Q: How does the starting design sit on its target, an SMI1/KNR4 family protein from Micromonosporaceae?

The target sequence is: MNQYVERLARMVPPPARLSAPPNWPAVERSLGFALPGDYKDLVDRYGPGRFDDFLAVLAPGHPVPRLDLSRGVAEAADTVRAYASSGEALPAPVDNLTAVALTDNGDTVYWLREPGSAPDRWRVTVNGARDFGEWHLFDGCLAHFLVAVLNREWVVPAFADDFPYPDVAPTFTPYGY

The starting design, a 66-residue minibinder, is: MSEEIEEAFEILEELESRDDIDDDDIDEISFMKRPAYATLRVAYFKGVDLPKLEELRKKKKRKRRR

Predicted structure:
């Protein structure tokens, strides 16, 4: 188990495990690239759901179609391609910005899939839909990012001012079967 | 202002004014809000004047889940 997923599980109790983990080799074959181990551990431990009623990590076979990993990745790429065609400077080429999480305000968390970099080394960047041209890099993997944000060790300017909720422990709300 | 830009502002004013959200609303975020902001964003970087944009961008509170 990834160390940040273990830390996250102590901060934000995961649900009881009731379903089998995704067929990760089949998921990766369909996507055309390998996924980070911390992401696979995160999805295996939590399943589809929302952190603190706001941030949803994309998952294979998610019951909400927009939050399905394959669909969410494709739709975000189309959006970022439109940004690039308008002349916006992106932090990486479109093909190297891969969506992995979405907020209720339309902010998107992306992996930076740098060429030649192993998936476990991918960092994340955040862009808010209303924050034209502002891309916020976190120097770590997705699970580390979640720990840092939910523990208020890193403040994402794009996110709502009240995420995570002050003065209470953050929660995870699973999507139903 | 073009019809696409006006429609984008109308969509966003409606969606951003709502105080709550649920799982049925996630498709509206994906299929309406983000494309509408993308329309404004493309126009913005092409140099189109967007006088209503600043008011729209000030609203950064999260919505309450139902």

A: All the complexes here are modelled, so structures and binding outcomes alike are predictions, not measurements. The binder's second helix supplies most of the interface. Its Y37, R41, Y44 and F45 gather around target F132, joined by L53 from the third helix, while V42 and K46 rest against target S86. Binder E16, R57 and K59 make polar contacts with target R130.

Q: How is binding affected by the replacement S30D?

A: It isn't, really, in the prediction. In the binder's second helix, S30 only grazes target R66, whereas aspartate forms a salt bridge with it. An exposed charge pair may earn little more than it costs in lost hydration. The starting design remains the current lead.

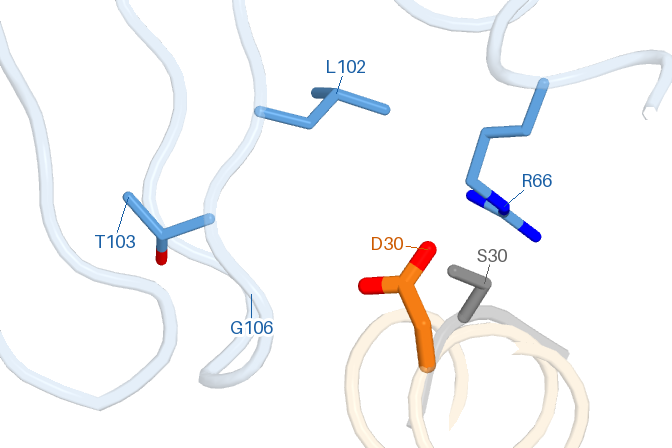
S30D near target R66, L102, T103 and G106, with the old binder laid onto the new pose, the old side chain gray, the new orange and the target blue. In every panel, a dashed line is a polar contact in that particular model; only those that persist from model to model count as bonds in the text.

Q: Evaluate the effect of R41Y with Y44I on affinity.

A: Predicted affinity falls sharply, and the candidate has no reliable pose. In the current lead, R41 lies against target Y83 and F132, pairs with E88 and hydrogen-bonds to N127, while Y44 also covers F132. Losing the charge or reshaping that packing could be responsible, but the replacements can't be separated.

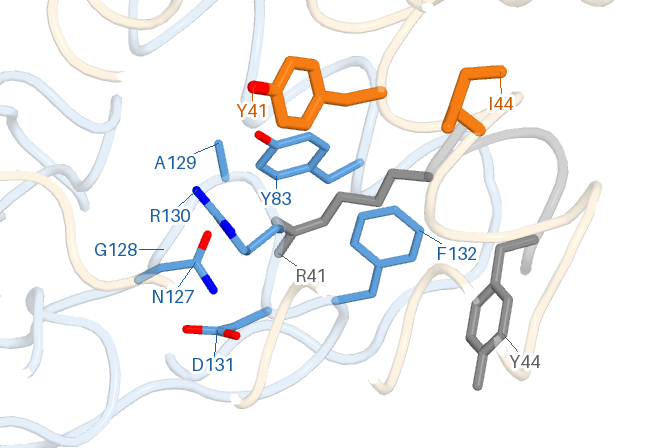
R41Y and Y44I, laid onto the earlier design's pose, near target Y83, N127 and F132.

Q: Would R34Y hurt the binder's grip?

A: No, predicted binding holds steady. Binder R34 hydrogen-bonds to target T108 but sits near the like charge of R66. Tyrosine instead lies against target R66, L102 and G106 and bonds to the backbone of T103. This looks like an even trade, and it isn't kept.

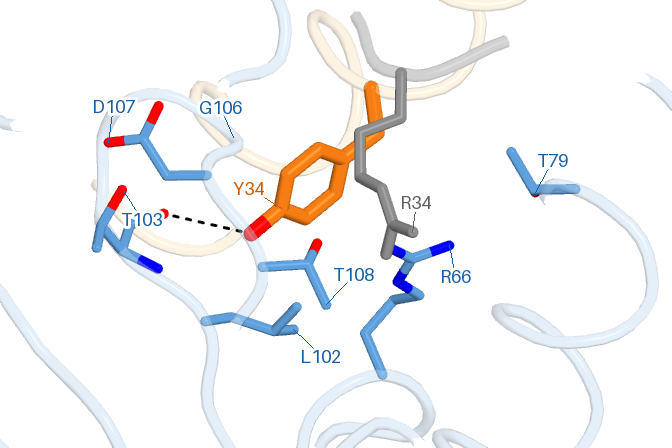
R34Y among target R66, L102, T103, G106 and T108.

Q: What does F45K do to binding?

A: Very little, as modelled. The binder's phenylalanine touches target S86, E88 and F132, while lysine touches S86 and G87. The binder's tail also picks up target Y165. A ring seems dispensable at position 45, and the current lead stays.

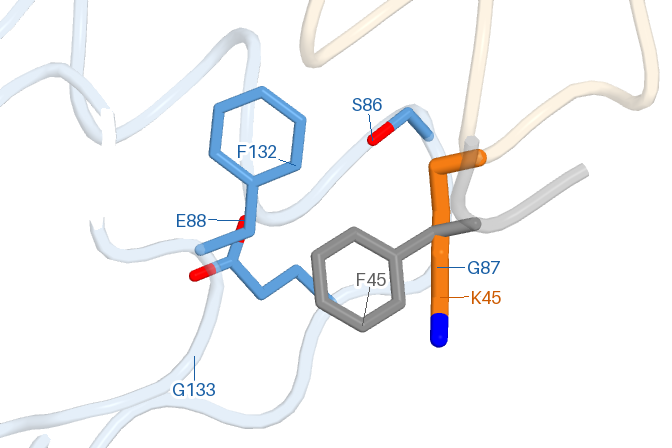
F45K beside target S86, G87, E88 and F132.

Q: Assess the effect of F45H with L53Y.

A: There is no discernible effect on predicted affinity. Histidine stays against target S86 and E88 and adds a hydrogen bond to E88, but leaves F132. Tyrosine at binder position 53 only brushes F132, where leucine nestles against it. Gains and losses may cancel, and neither replacement is kept.

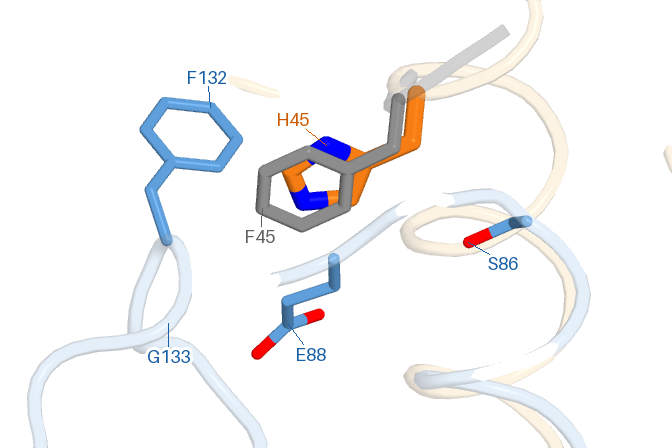
F45H near target S86, E88 and F132.

Q: Would Y37F with R65N weaken the grip?

A: No, it is expected to hold. Phenylalanine retains the tyrosine's contacts with target A129 and R130, though not F132, suggesting that the hydroxyl is optional. Binder position 65 has no lasting target contact in either model. The current lead is unchanged.

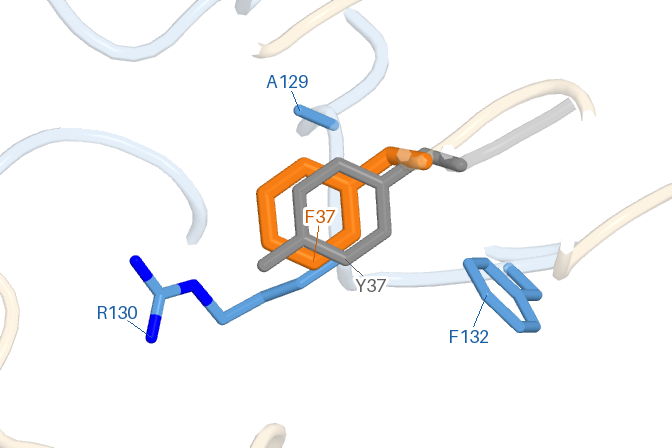
Y37F beside target A129, R130 and F132.

Q: How does binding respond to I21H with Y37S?

A: Very negatively in the prediction, with no dependable pose. Serine is too small to replace the ring that covers target A129, R130 and F132, a plausible cause given that phenylalanine is tolerated. However, binder I21, though it makes no steady target contact, could matter for the fold.

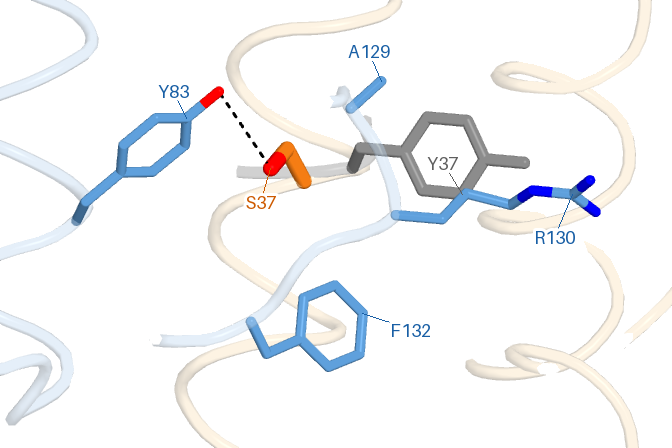
Y37S with target Y83, A129, R130 and F132.

Q: Evaluate K60A.

A: Computed affinity is about the same. In the binder's loop, K60 makes only glancing contact with target R130 and D161. Alanine settles against R130 and hydrogen-bonds to it through the backbone, which needs no particular side chain. The candidate is set aside.

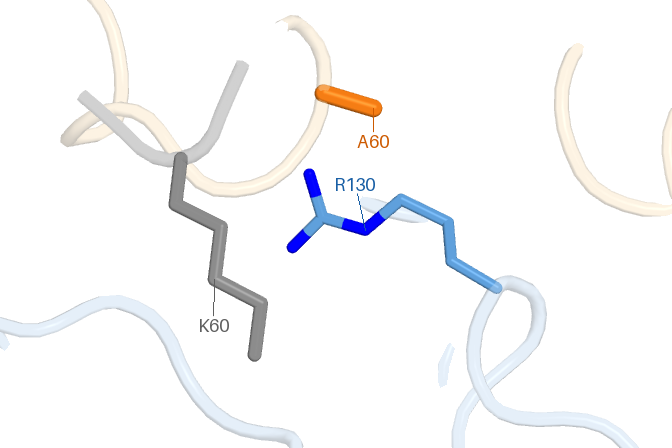
K60A near target R130, with the old binder laid onto the new pose.

Q: Would K33Y with Y44M hurt binding?

A: No, they are predicted to improve it, and this candidate becomes the current lead. Tyrosine lies on target N105 as lysine does, and methionine takes over the contact with F132. Nearby, binder F31 gains target L102, R41 bonds to Y83, and R34 leaves the like charge of R66 and meets T79, although F45 loses F132. The helix may seat better overall, but neither replacement can be credited alone.

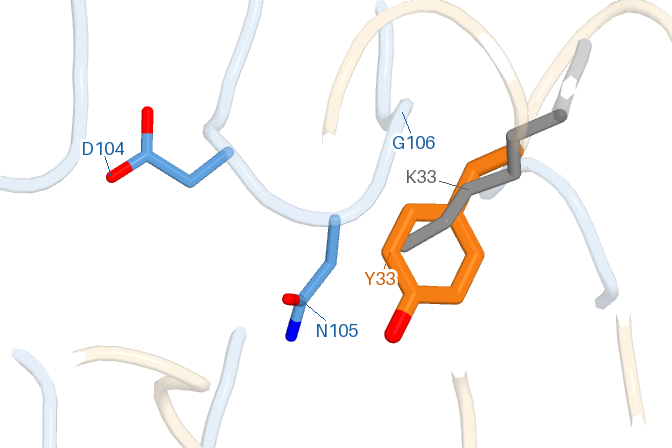
K33Y beside target D104, N105 and G106.

Q: How is binding affected by R64E?

A: Positively, in the prediction, so it joins K33Y and Y44M in the current lead. Binder R64, near the chain's end, sits close to target R130, also positive. Glutamate makes no steady contact, so the gain probably comes from relieving repulsion. The surroundings rearrange too: binder Y33 and R57 now lie against target R130 and I26 against R50, while K61 loses R130 and its salt bridge with D131.

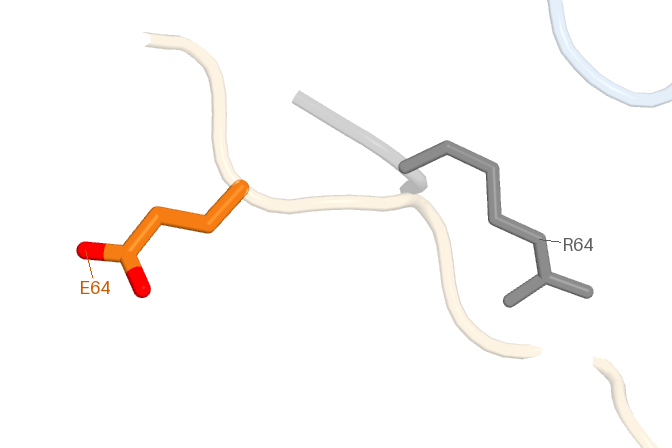
R64E, with the old binder laid onto the new pose and no target residue close enough to draw.

Q: Evaluate the effect of K46A with R65S.

A: Predicted affinity drops steeply. Alanine scarcely reaches target S86, on which K46 rests. In the current lead, binder R65 now pairs with target D104 and bonds to the backbone of D53, despite the nearby positive R50, and serine loses all this. That may explain why changing R65 is harmless earlier, when it is unengaged, though K46A could share the blame.

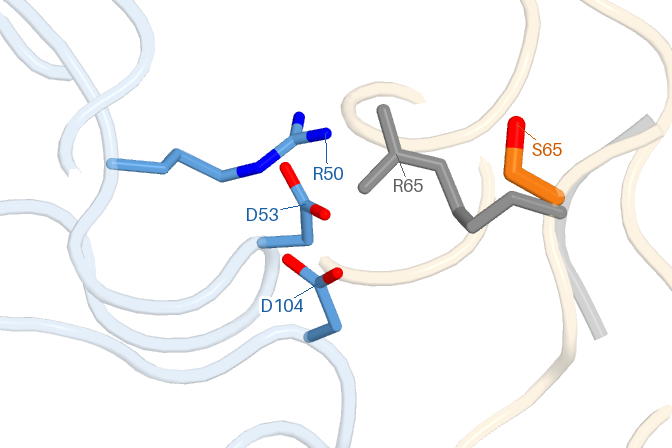
R65S near target R50, D53 and D104.

Q: Would R34K with A38N loosen the grip?

A: Yes, it is predicted to weaken greatly. Lysine keeps the hydrogen bond to target T108 but loses arginine's contacts with A76 and T79. Asparagine bonds to target Y83, which alanine hardly meets. Elsewhere, binder D27 loses target Y175 and Y33 loses R130. Either replacement might be shifting the helix, and both are dropped.

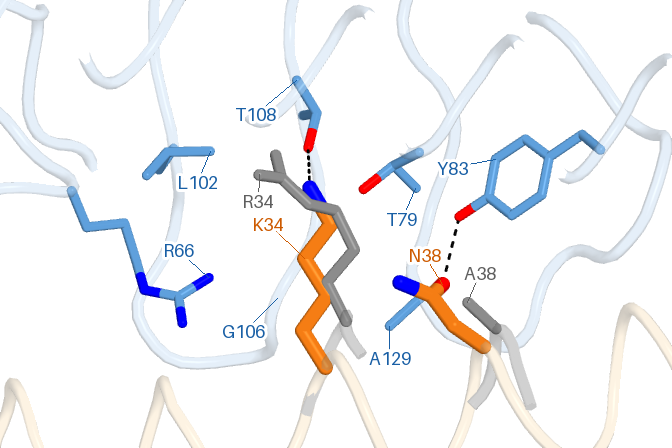
R34K and A38N near target R66, T79, Y83 and T108.

Q: What happens to binding with E16Y?

A: It weakens in the prediction. E16, in the binder's first helix, forms a salt bridge with target R130, while tyrosine offers a hydrogen bond without the charge. The binder's D27 and Y33 again lose target Y175 and R130, respectively. An acid seems to suit this arginine better, so E16 stays.

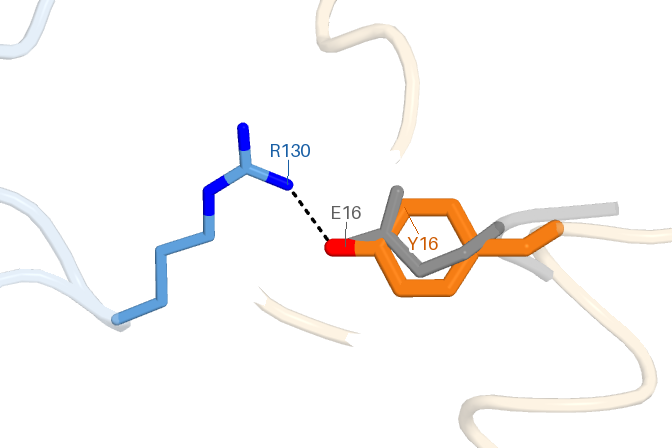
E16Y beside target R130.

Q: Assess F31W with Y33S.

A: Modelled affinity decreases greatly. Binder F31 fits against target V64, R66, L67 and L102, but tryptophan keeps only R66, perhaps being too bulky for the patch. Serine loses the tyrosine's contact with target R130 and just skims N105. Both remove packing, so the cause can't be narrowed down.

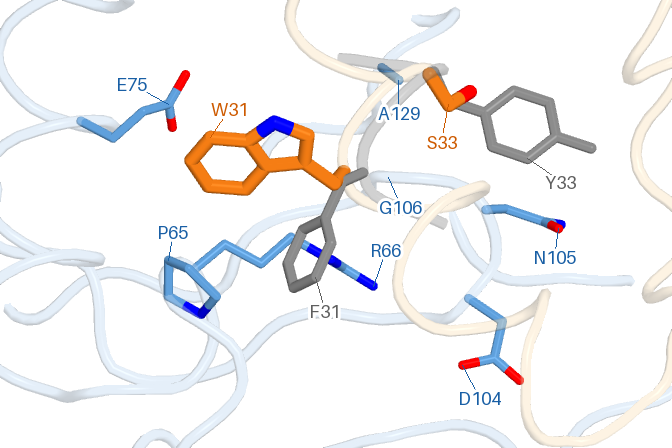
F31W and Y33S near target R66, D104, N105 and G106.

Q: Would R34Q with R62H hurt the binder's hold?

A: Yes, severely, as computed. Glutamine trades R34's contacts for hydrogen bonds to target R66 and Y83 and a contact with G106. In the binder's loop, R62 forms salt bridges with target D52 and D162 and lies against F54, A160, F163 and Y165. The shorter, mostly neutral histidine only touches D162. That loss is the likelier cause, though it isn't isolated.

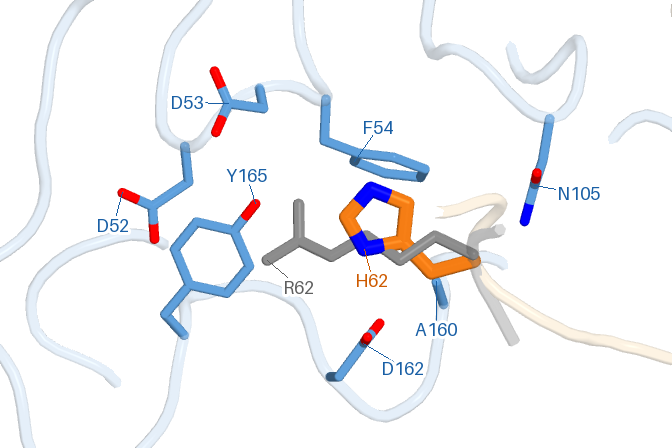
R62H among target D52, F54, A160, D162 and Y165.

Q: How is binding affected by R57N?

A: Negatively, in the model. From the binder's third helix, R57 bonds to the backbone of target R130 and lies along R130 and F132. Asparagine hardly reaches R130, so length probably matters here, and arginine stays.

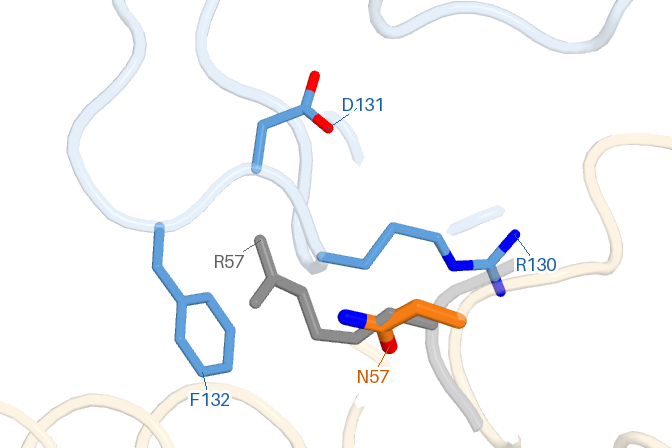
R57N near target R130, D131 and F132.

Q: Evaluate the effect of R41K.

A: Predicted affinity shows no real change. Lysine loses the salt bridge to target E88 but keeps Y83, F132 and N127, adding hydrogen bonds to Y83 and the D131 backbone. Binder R57 also gains a salt bridge with target E134. Either long, positive side chain appears to serve, and the current lead keeps R41.

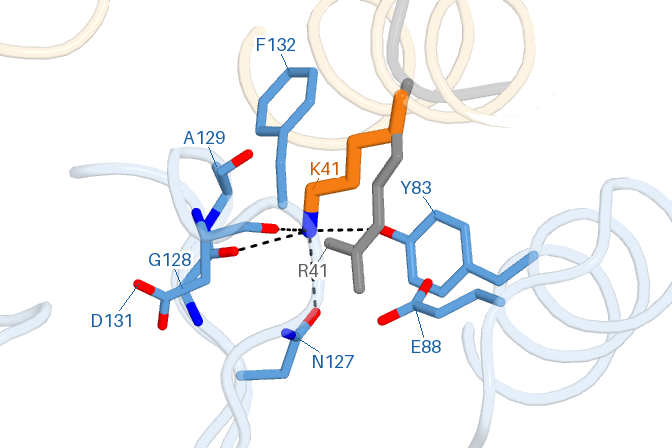
R41K among target Y83, E88, N127, D131 and F132.

Q: Would Y33F with L53N weaken binding?

A: Yes, greatly in the prediction, and no trustworthy pose emerges. Phenylalanine removes the hydroxyl from a ring lying on target N105 and R130. Asparagine puts a polar group where leucine meets target F132, arguably the harsher change, but the result can't distinguish them.

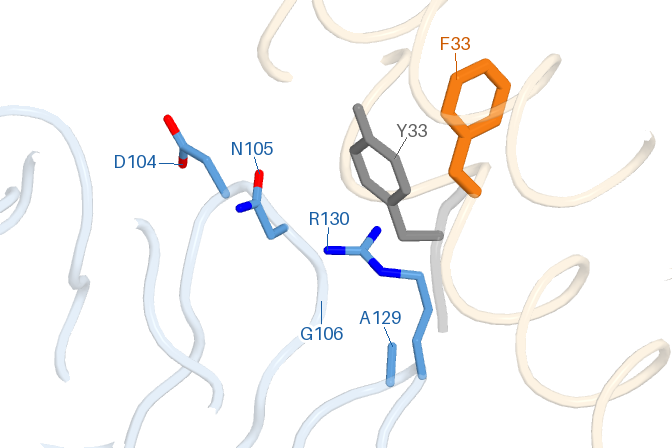
Y33F near target D104, N105 and R130.

Q: Which design comes out best overall?

A: The one carrying K33Y, Y44M and R64E, predicted to bind far better than the start, with a confidently modelled interface.

Its sequence is: MSEEIEEAFEILEELESRDDIDDDDIDEISFMYRPAYATLRVAMFKGVDLPKLEELRKKKKRKERR

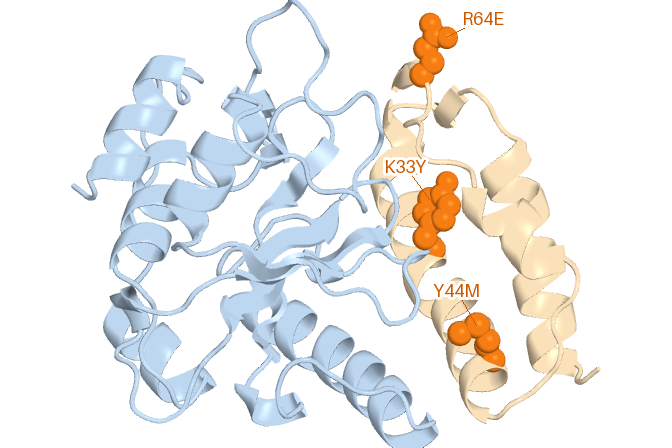
The whole final complex, with the target pale blue, the binder pale orange and side chains that differ from the start as orange spheres.

Q: What does this target want from a binder?

A: The predictions favor covering target F132 and its neighbors with a ring at binder position 37, a long, positive side chain at 41 and nonpolar ones such as M44 and L53. Around target R130, they favor an acid at 16, arginine's reach at 57 and glutamate over arginine at 64. Further along the main helix, the best design sets F31 on the target's V64, L67 and L102 patch, Y33 on N105 and R34 by T79 and T108. Its tail offers R62 and R65 to target D52, D162 and D104. Support for many of these choices comes from paired replacements and is less certain.

Positions 30, 45 and 60 look tolerant, at least in the starting design. The models argue against shortening side chains that span the interface, enlarging F31, placing a positive charge at 64 beside target R130, or assuming that a new hydrogen bond or salt bridge will by itself improve binding.